# Tuning a minibinder against a Variovorax ferredoxin

The target is the ferredoxin subunit of a non-heme iron oxygenase from Variovorax.

Target sequence: MTVRLCQWSDVLEGIPLRVVGPRSRQLAVFRVGEEVYVTEAACTHGRAWLTEGGQQGHHVHCPLHGGVFDVRTGASVSPPCTVALRTYRARVEAGFVNLAAEPTETR

Starting binder sequence: SSSERLKKAKKLAKKLLKLINKIFFNSKFSEEEVEELLEEAEKFEPDDKDEEFKEFKKSMKKFLKAIKKGEDYIGEWNEFKRAYRRLRKAFN

Folding the sequences together gives this model.
Amino acid sequence: MTVRLCQWSDVLEGIPLRVVGPRSRQLAVFRVGEEVYVTEAACTHGRAWLTEGGQQGHHVHCPLHGGVFDVRTGASVSPPCTVALRTYRARVEAGFVNLAAEPTETR
Amino acid sequence: SSSERLKKAKKLAKKLLKLINKIFFNSKFSEEEVEELLEEAEKFEPDDKDEEFKEFKKSMKKFLKAIKKGEDYIGEWNEFKRAYRRLRKAFN
């Protein structure tokens, strides 16, 4: 079972979208060409939304302290931030961005 | 036509993205670069009937003016993103 996050047409390249996911989690949705990536929206370095920063390709920039993350893996690319972002498996299906079902909650 | 106007809006949005990314990735930008973008924003002609194009122009100008004045621009950048997303949804 999948969880629908948002319409694919609402996700513009270079302009990440903040959405509410399962358990009211704040998630960030990124578009790179026809690829979709989903991470937690909060920067691991401080209290800032990654969706308010910049995006160049697979890199997202935290607006608060300049941390850069790779959205494919959640890995930090720059020194201020060393804690990786949590990532979520997602697919574009039928015009929507969907999360894969959690492994422990199946139907 | 609204299709031609959307194409011009997309070009301007890409230029704004390049500017903000220079800021976020610690690249330099010039006052002249900001002034040229302001002139392009002023020349952008929204349809009087379409609020989305009007809000796109207004938010773009607010953002660029904040950058020019050296003021906190994050709020204006967020307003622009919302306006541009609404525009893209309405005239896709």
């Amino acid at each position: 079972m999948t969880v629908r996050l948002c319409q694919w047409s609402d996700v513009l390249e270079g302009i990440p979208l903040r959405v509410v996911g399962p358990r009211s989690r704040q998630l960030a949705v990124f578009r790179v060409g026809e690829e979709v990536y989903v991470t937690e929206a909060a920067c691991t370095h401080g209290r800032a939304w990654l969706t308010e920063g910049g995006q160049q390709g697979h890199h997202v920039h935290c607006p608060l302290h300049g941390g850069v993350f790779d959205v494919r893996t959640g890995a930090s690319v720059s020194p201020p931030c060393t804690v990786a972002l949590r990532t979520y498996r997602a697919r574009v299906e039928a015009g929507f961005v969907n999360l894969a079902a959690e492994p422990t909650e199946t139907r | 036509s609204s299709s031609e106007r959307l194409k011009k809006a997309k070009k301007l949005a890409k230029k704004l993205l390049k500017l903000i990314n220079k800021i976020f990735f610690n690249s330099k930008f010039s006052e002249e670069e900001v002034e040229e973008l302001l002139e392009e924003a002023e020349k952008f002609e929204p349809d009087d009937k379409d609020e989305e194009f009007k809000e796109f122009k207004k938010s773009m100008k607010k953002f660029l003016k904040a950058i020019k004045k050296g003021e906190d621009y994050i709020g204006e950048w967020n307003e622009f993103k919302r306006a541009y997303r609404r525009l893209r949804k309405a005239f896709n």

All structures and outcomes here come from computation, with nothing measured in the laboratory.

## Trial 1: K81Q/K89R/N92Q

K81Q/K89R/N92Q ranks higher than the starting design and becomes the parent, the design on which further mutations are made. In binder helix 4, Gln81 lies against target Ile15 and hydrogen-bonds to the target's Thr51 backbone, as lysine did, while Arg89 preserves a salt bridge to target Asp10. The terminal Gln92 grazes target Ser9, and binder Arg85 loses a hydrogen bond to target Pro16. These small shifts do not explain the gain.

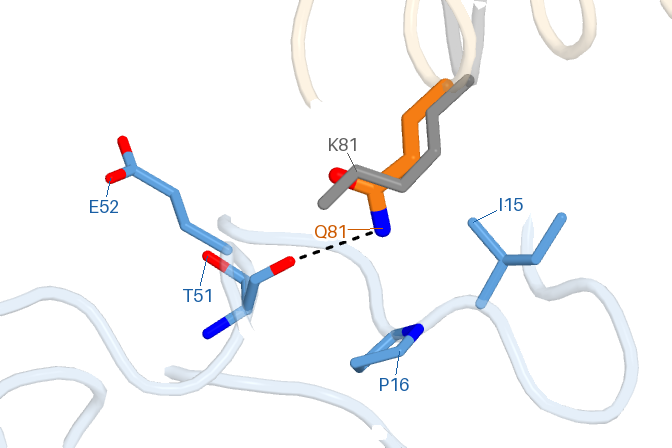
K81Q, with the old side chain in gray, the new one in orange and target residues, including Ile15 and Thr51, in blue. The close-ups each come from a single predicted structure, whose polar contacts are dashed; the text goes by what most predictions agree on, which may be fewer bonds.

## Trial 2: R85K/R88H/R89E

With R85K/R88H/R89E, predicted binding is much weaker, and the parent stays. Its three helix 4 arginines respectively hydrogen-bond to the target backbone, rest on target Leu12 and pair with target Asp10. The variant cannot be placed reliably on the target. Glutamate may repel Asp10, but that effect cannot be separated from the other two mutations.

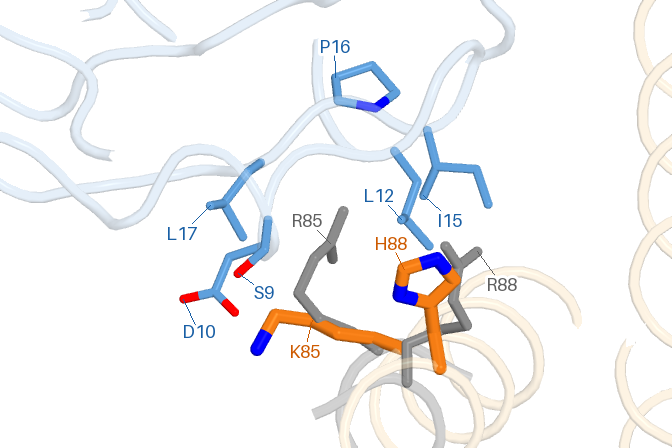
R85K and R88H near target Asp10, Leu12 and Ile15.

## Trial 3: I74L/N78M/Y84F

The helix 4 combination I74L/N78M/Y84F ranks far lower and is discarded. Binder Leu74 gains firmer contact with target Pro63, but Met78 loses asparagine's hydrogen bond to target Glu52, and Phe84 keeps target Leu12 while leaving Ile15. Elsewhere in the binder, Gln81 loses its bond to target Thr51, although Arg85 regains target Pro16. The lost hydrogen bonds may outweigh the new contacts.

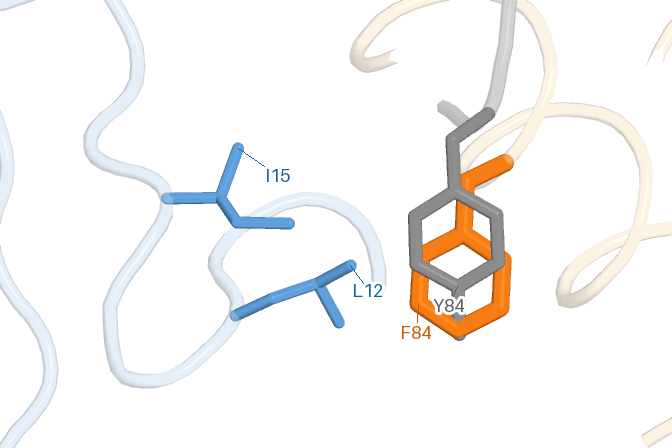
Y84F beside target Leu12 and Ile15.

## Trial 4: L17I/F25I/Q92N

L17I/F25I/Q92N ranks about level with the parent and is not adopted. In helix 1, binder Ile17 adds target Gly14 to the existing Ile15 contact. Ile25 retains target Gln56 and His61 but gives up phenylalanine's reach to Gly54, His59 and Val68, and Asn92 leaves target Ser9. Binder Ile74 and Arg85 pick up target Glu52 and Pro16, respectively, so gains and losses may cancel.

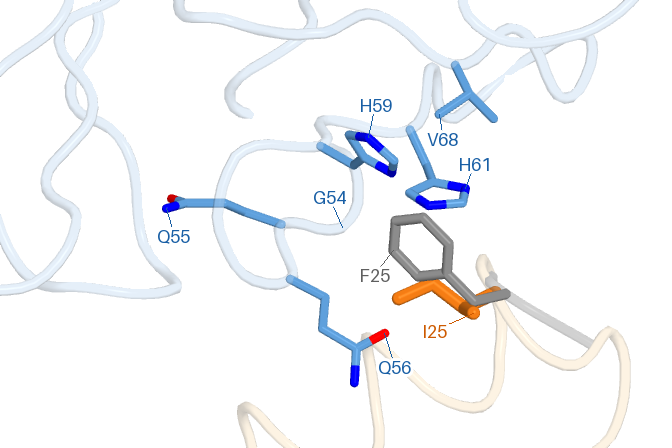
F25I among target Gln56, His59, His61 and Val68.

## Trial 5: F24N

F24N alone makes predicted binding far weaker, so phenylalanine stays. From helix 1, its ring covers target Gly53, Gly54, His61 and Pro63, while its backbone hydrogen-bonds to His61. With asparagine, no dependable bound arrangement emerges. Glycines leave the target backbone exposed to a flat ring, and a small polar amide probably cannot cover that surface.

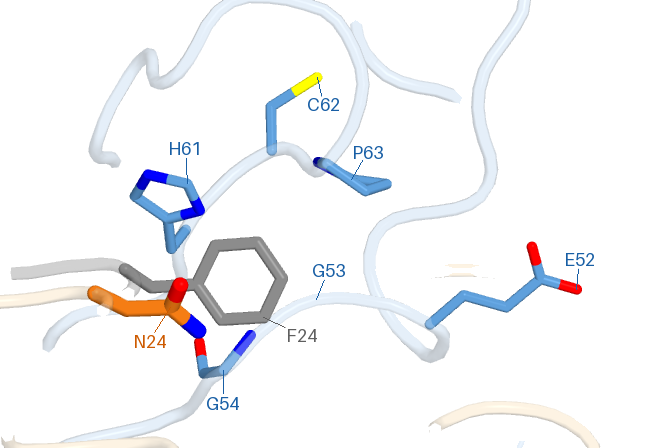
F24N against target Gly53, Gly54, His61 and Pro63.

## Trial 6: F25Y/R85L/R89K

F25Y/R85L/R89K ranks far worse and is dropped. Its placement is too uncertain to assign contacts. Tyrosine adds a hydroxyl to the ring that sits by target His59 and His61, and lysine restores the starting residue at binder position 89. Leucine is a plausible culprit, since its side chain cannot replace Arg85's hydrogen bonds to the target backbone, but it is not tested alone.

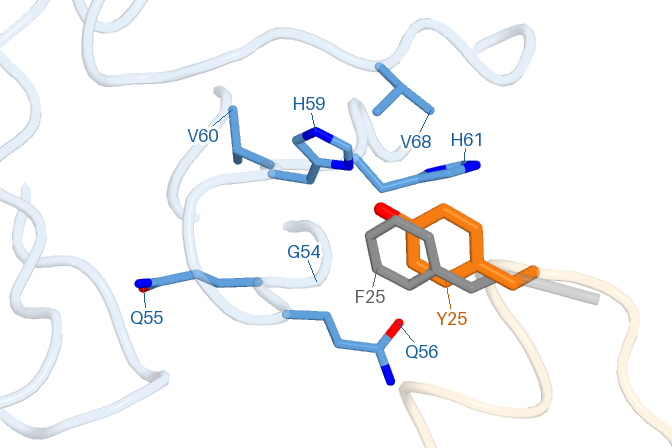
F25Y laid onto the parent's pose, near target Gln56, His59 and His61.

## Trial 7: L17V

Predicted binding is much stronger with L17V, which gives the new parent. In helix 1, binder Val17 touches target Gly14 and Ile15, where leucine met only Ile15. Binder Ile74 also settles against target Glu52, and Arg85 recovers its bond to the target's Pro16 backbone. The shorter side chain may let the helices seat better. However, trial 4 gains the same contacts without benefit, so either its other mutations offset them or contacts tell only part of the story.

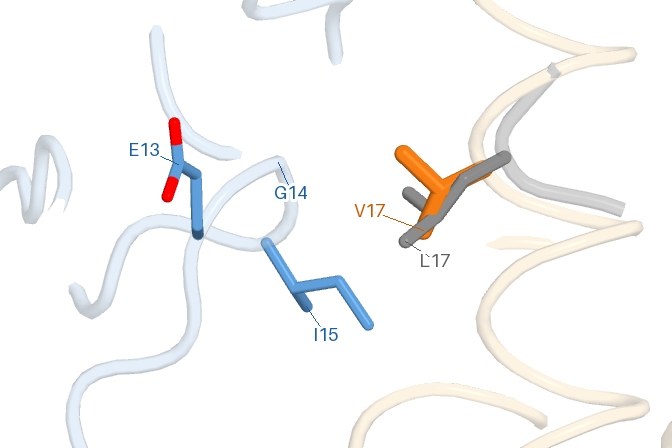
L17V next to target Glu13, Gly14 and Ile15.

## Trial 8: N78R/R86A

N78R/R86A ranks better, and both helix 4 mutations are carried forward. Binder Arg78 still lies along target Glu52 but replaces asparagine's hydrogen bond with a salt bridge. Position 86 makes no lasting target contact before or after. The new charge pair is the likelier cause, though an indirect contribution from alanine remains possible.

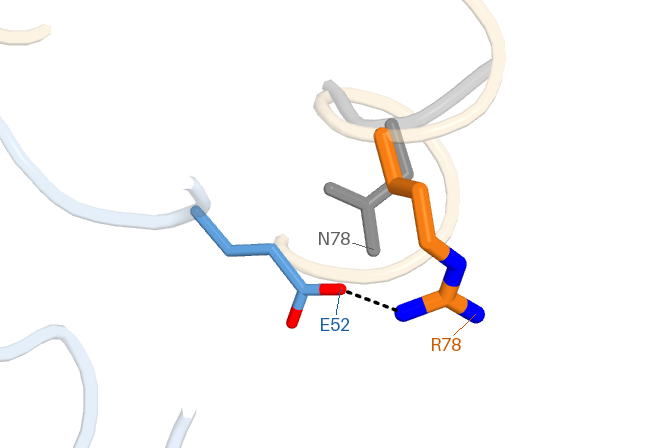
N78R beside target Glu52.

## Trial 9: R85Y

R85Y ranks much lower, leaving the parent in place. Binder Arg85 hydrogen-bonds to the backbone of target Asp10, Ile15 and Pro16 and leans on target Leu17. Tyrosine touches target Asp10 and Leu17 but makes none of those bonds, and binder Ile74 slips off target Glu52. The site appears to need arginine's ability to donate to several carbonyls at once.

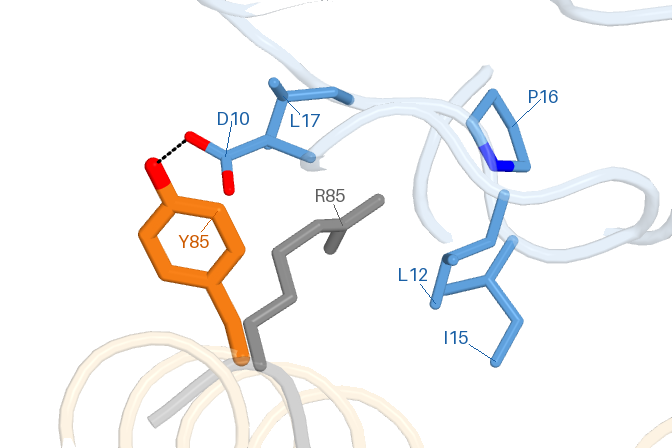
R85Y among target Asp10, Ile15, Pro16 and Leu17.

## Trial 10: F25L/I74V/Q92D

For F25L/I74V/Q92D, predicted binding is far weaker, and the mutations are rejected. Binder Phe25 spans target Gly54, Gln55, Gln56, His59 and His61, whereas leucine reaches only His61. Val74 merely skims target Glu52 and Pro63, and Asp92 loses the faint contact with target Ser9. Thinner packing on both helices probably accounts for the drop.

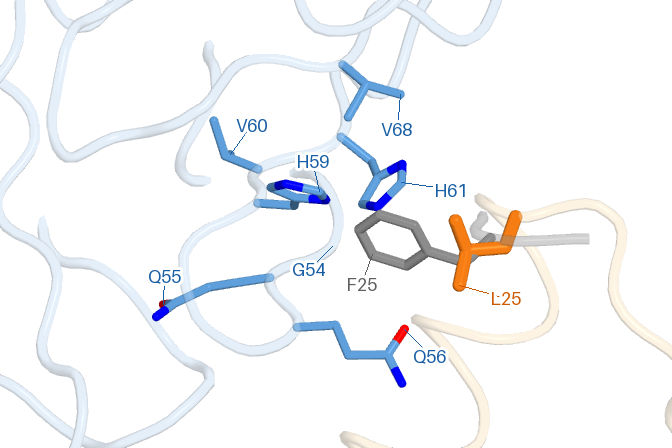
F25L facing target Gly54, Gln56, His59 and His61.

## Trial 11: R88L

R88L leaves predicted binding essentially unchanged, and the parent is retained. Both side chains rest on target Leu12 from helix 4. This suggests that arginine contributes here through its hydrocarbon stem, which leucine can mimic, and that its charge matters little.

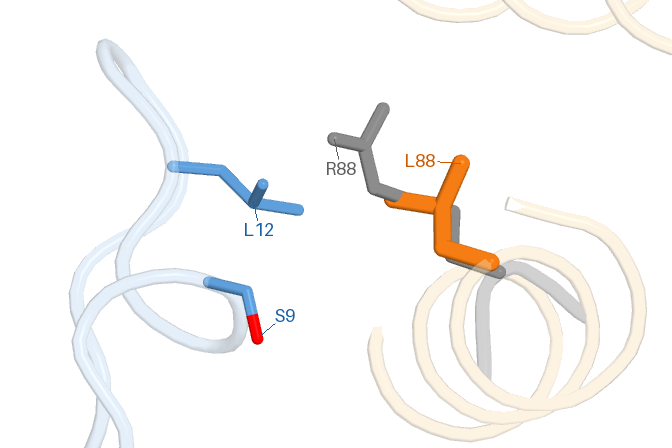
R88L near target Ser9 and Leu12.

## Trial 12: Y84H

Y84H ranks about the same as the parent and is not kept. Binder Tyr84 sits against target Leu12 and Ile15, while the smaller histidine only brushes them. Close packing here seems dispensable, which hints that the drop in trial 3 involves more than the lost Ile15 contact.

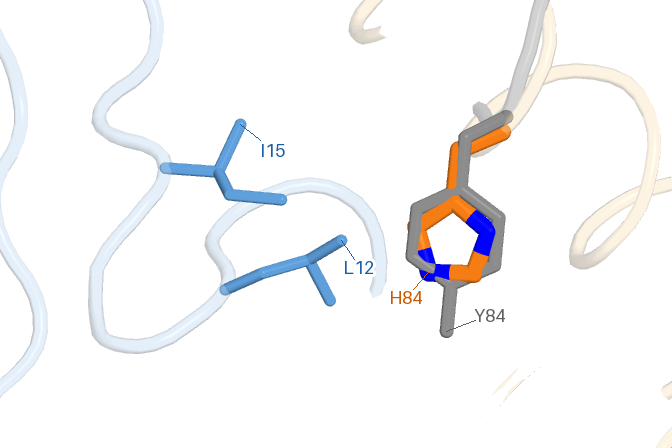
Y84H alongside target Leu12 and Ile15.

## Trial 13: F24N/I74F

The pair F24N/I74F ranks far worse and is set aside. Binder Asn24 stays on target Gly53, Gly54 and His61 but loses Pro63 and the backbone hydrogen bond to His61. Phe74 keeps target Pro63 and trades Glu52 for Leu64. Given trial 5, losing the ring at position 24 is probably enough to explain the result.

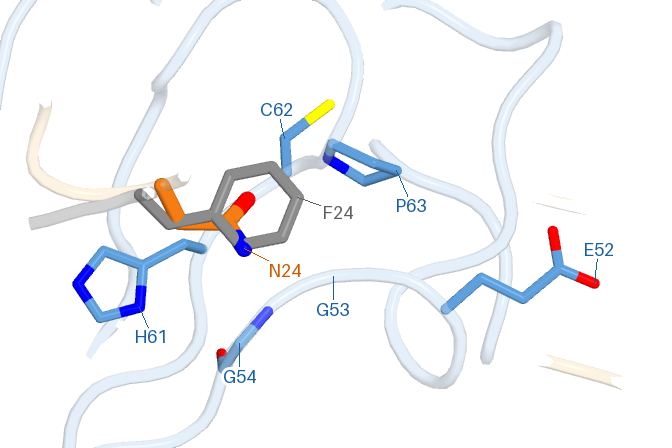
F24N with target Gly53, Gly54, His61 and Pro63.

## Trial 14: F24R/F25S/R85M

Predicted binding is much weaker for F24R/F25S/R85M, so the parent stands. No trustworthy complex is found. The variant removes both rings around target His61 along with the arginine that bonds to the target backbone, probably undermining both helices' anchors at once.

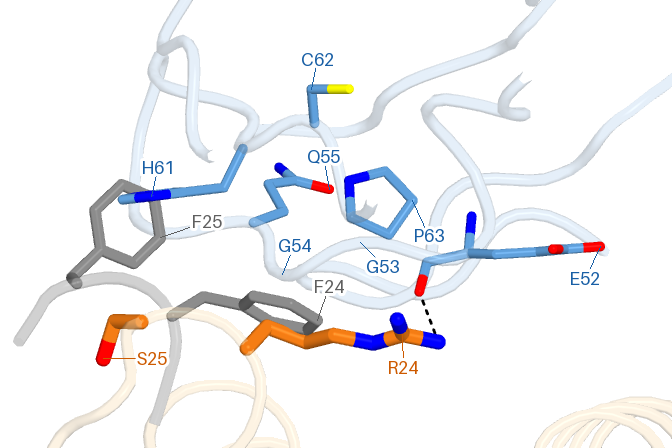
F24R and F25S near target Gly54, Gln55 and His61.

## Trial 15: V17T/F24V

V17T/F24V ranks far below the parent and is not retained. The more polar Thr17 keeps target Gly14 but loses Ile15. Val24 preserves the backbone bond to target His61 yet no longer reaches Gly54 or Pro63. Binder Phe25 also loses target His59, while Asn21 gains target Gln56. Reduced nonpolar coverage is a likely cause, with each mutation's share unknown.

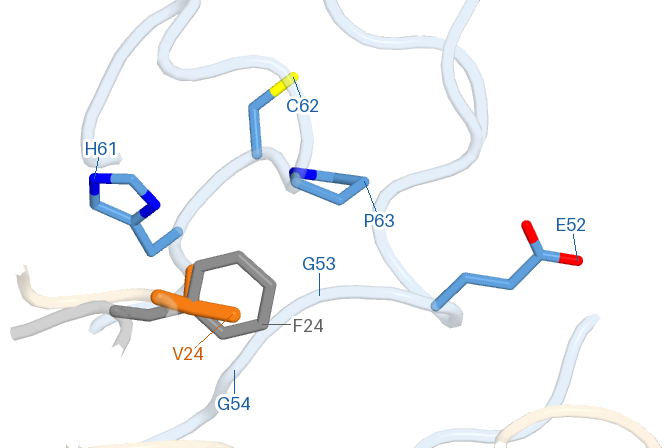
F24V beside target Gly53, Gly54, His61 and Pro63.

## Trial 16: N21D/R85I

N21D/R85I ranks much worse, and the parent is unchanged. The variant has no convincing docked position. Binder Asn21, in helix 1, hydrogen-bonds to the backbone of target Gln55, much as Arg85 does to target Asp10, Ile15 and Pro16. Neither aspartate nor isoleucine has a side-chain donor, which may explain the loss.

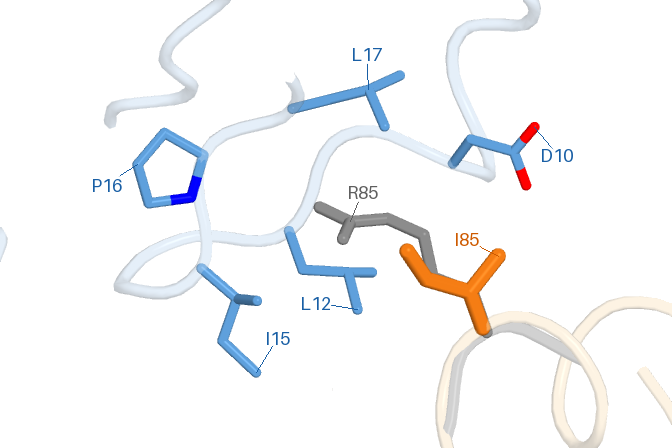
R85I laid onto the parent's pose, near target Asp10, Ile15 and Pro16.

## What this target wants from a binder

The best design is the parent formed in trial 8. It carries L17V/N78R/K81Q/R86A/K89R/N92Q and ranks far higher than the start, with a confidently predicted interface.

Final binder sequence: SSSERLKKAKKLAKKLVKLINKIFFNSKFSEEEVEELLEEAEKFEPDDKDEEFKEFKKSMKKFLKAIKKGEDYIGEWREFQRAYRALRRAFQ

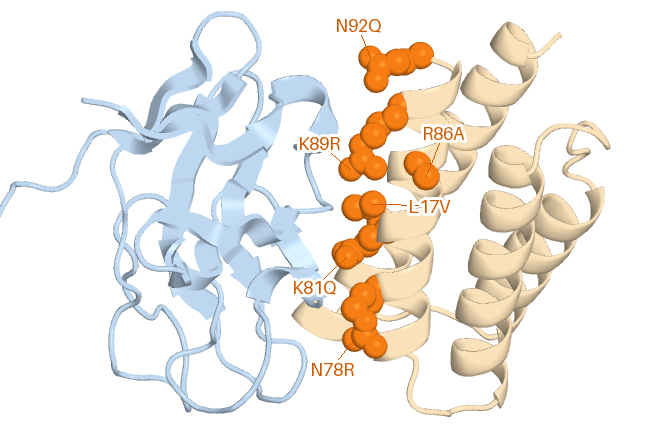
The final complex, with the target in pale blue, the binder in pale orange and side chains that differ from the start as orange spheres.

The predictions favor two binder anchors, each supported by a single mutation: Phe24, an aromatic ring over target Gly53, Gly54, His61 and Pro63, and Arg85, a hydrogen-bond donor to the backbone of target Asp10, Ile15 and Pro16. They also clearly favor a small nonpolar valine at binder position 17, against target Gly14 and Ile15.

With less certainty, because the evidence comes from combined mutations, they favor Arg78 opposite target Glu52, a positive charge at position 89 opposite target Asp10, asparagine at 21, and broad hydrophobic contact from positions 25 and 74. Binder Gln81 and the unmutated Trp77 complete the interface near target Thr51 and Glu52. Positions 84 and 88 are more forgiving, accepting histidine and leucine, respectively.

The changes to avoid, by these predictions, are removing the ring at position 24 and replacing Arg85, since every variant that does either ranks far lower. Acidic residues at binder positions 21 and 89 are also suspect, though neither is tested alone.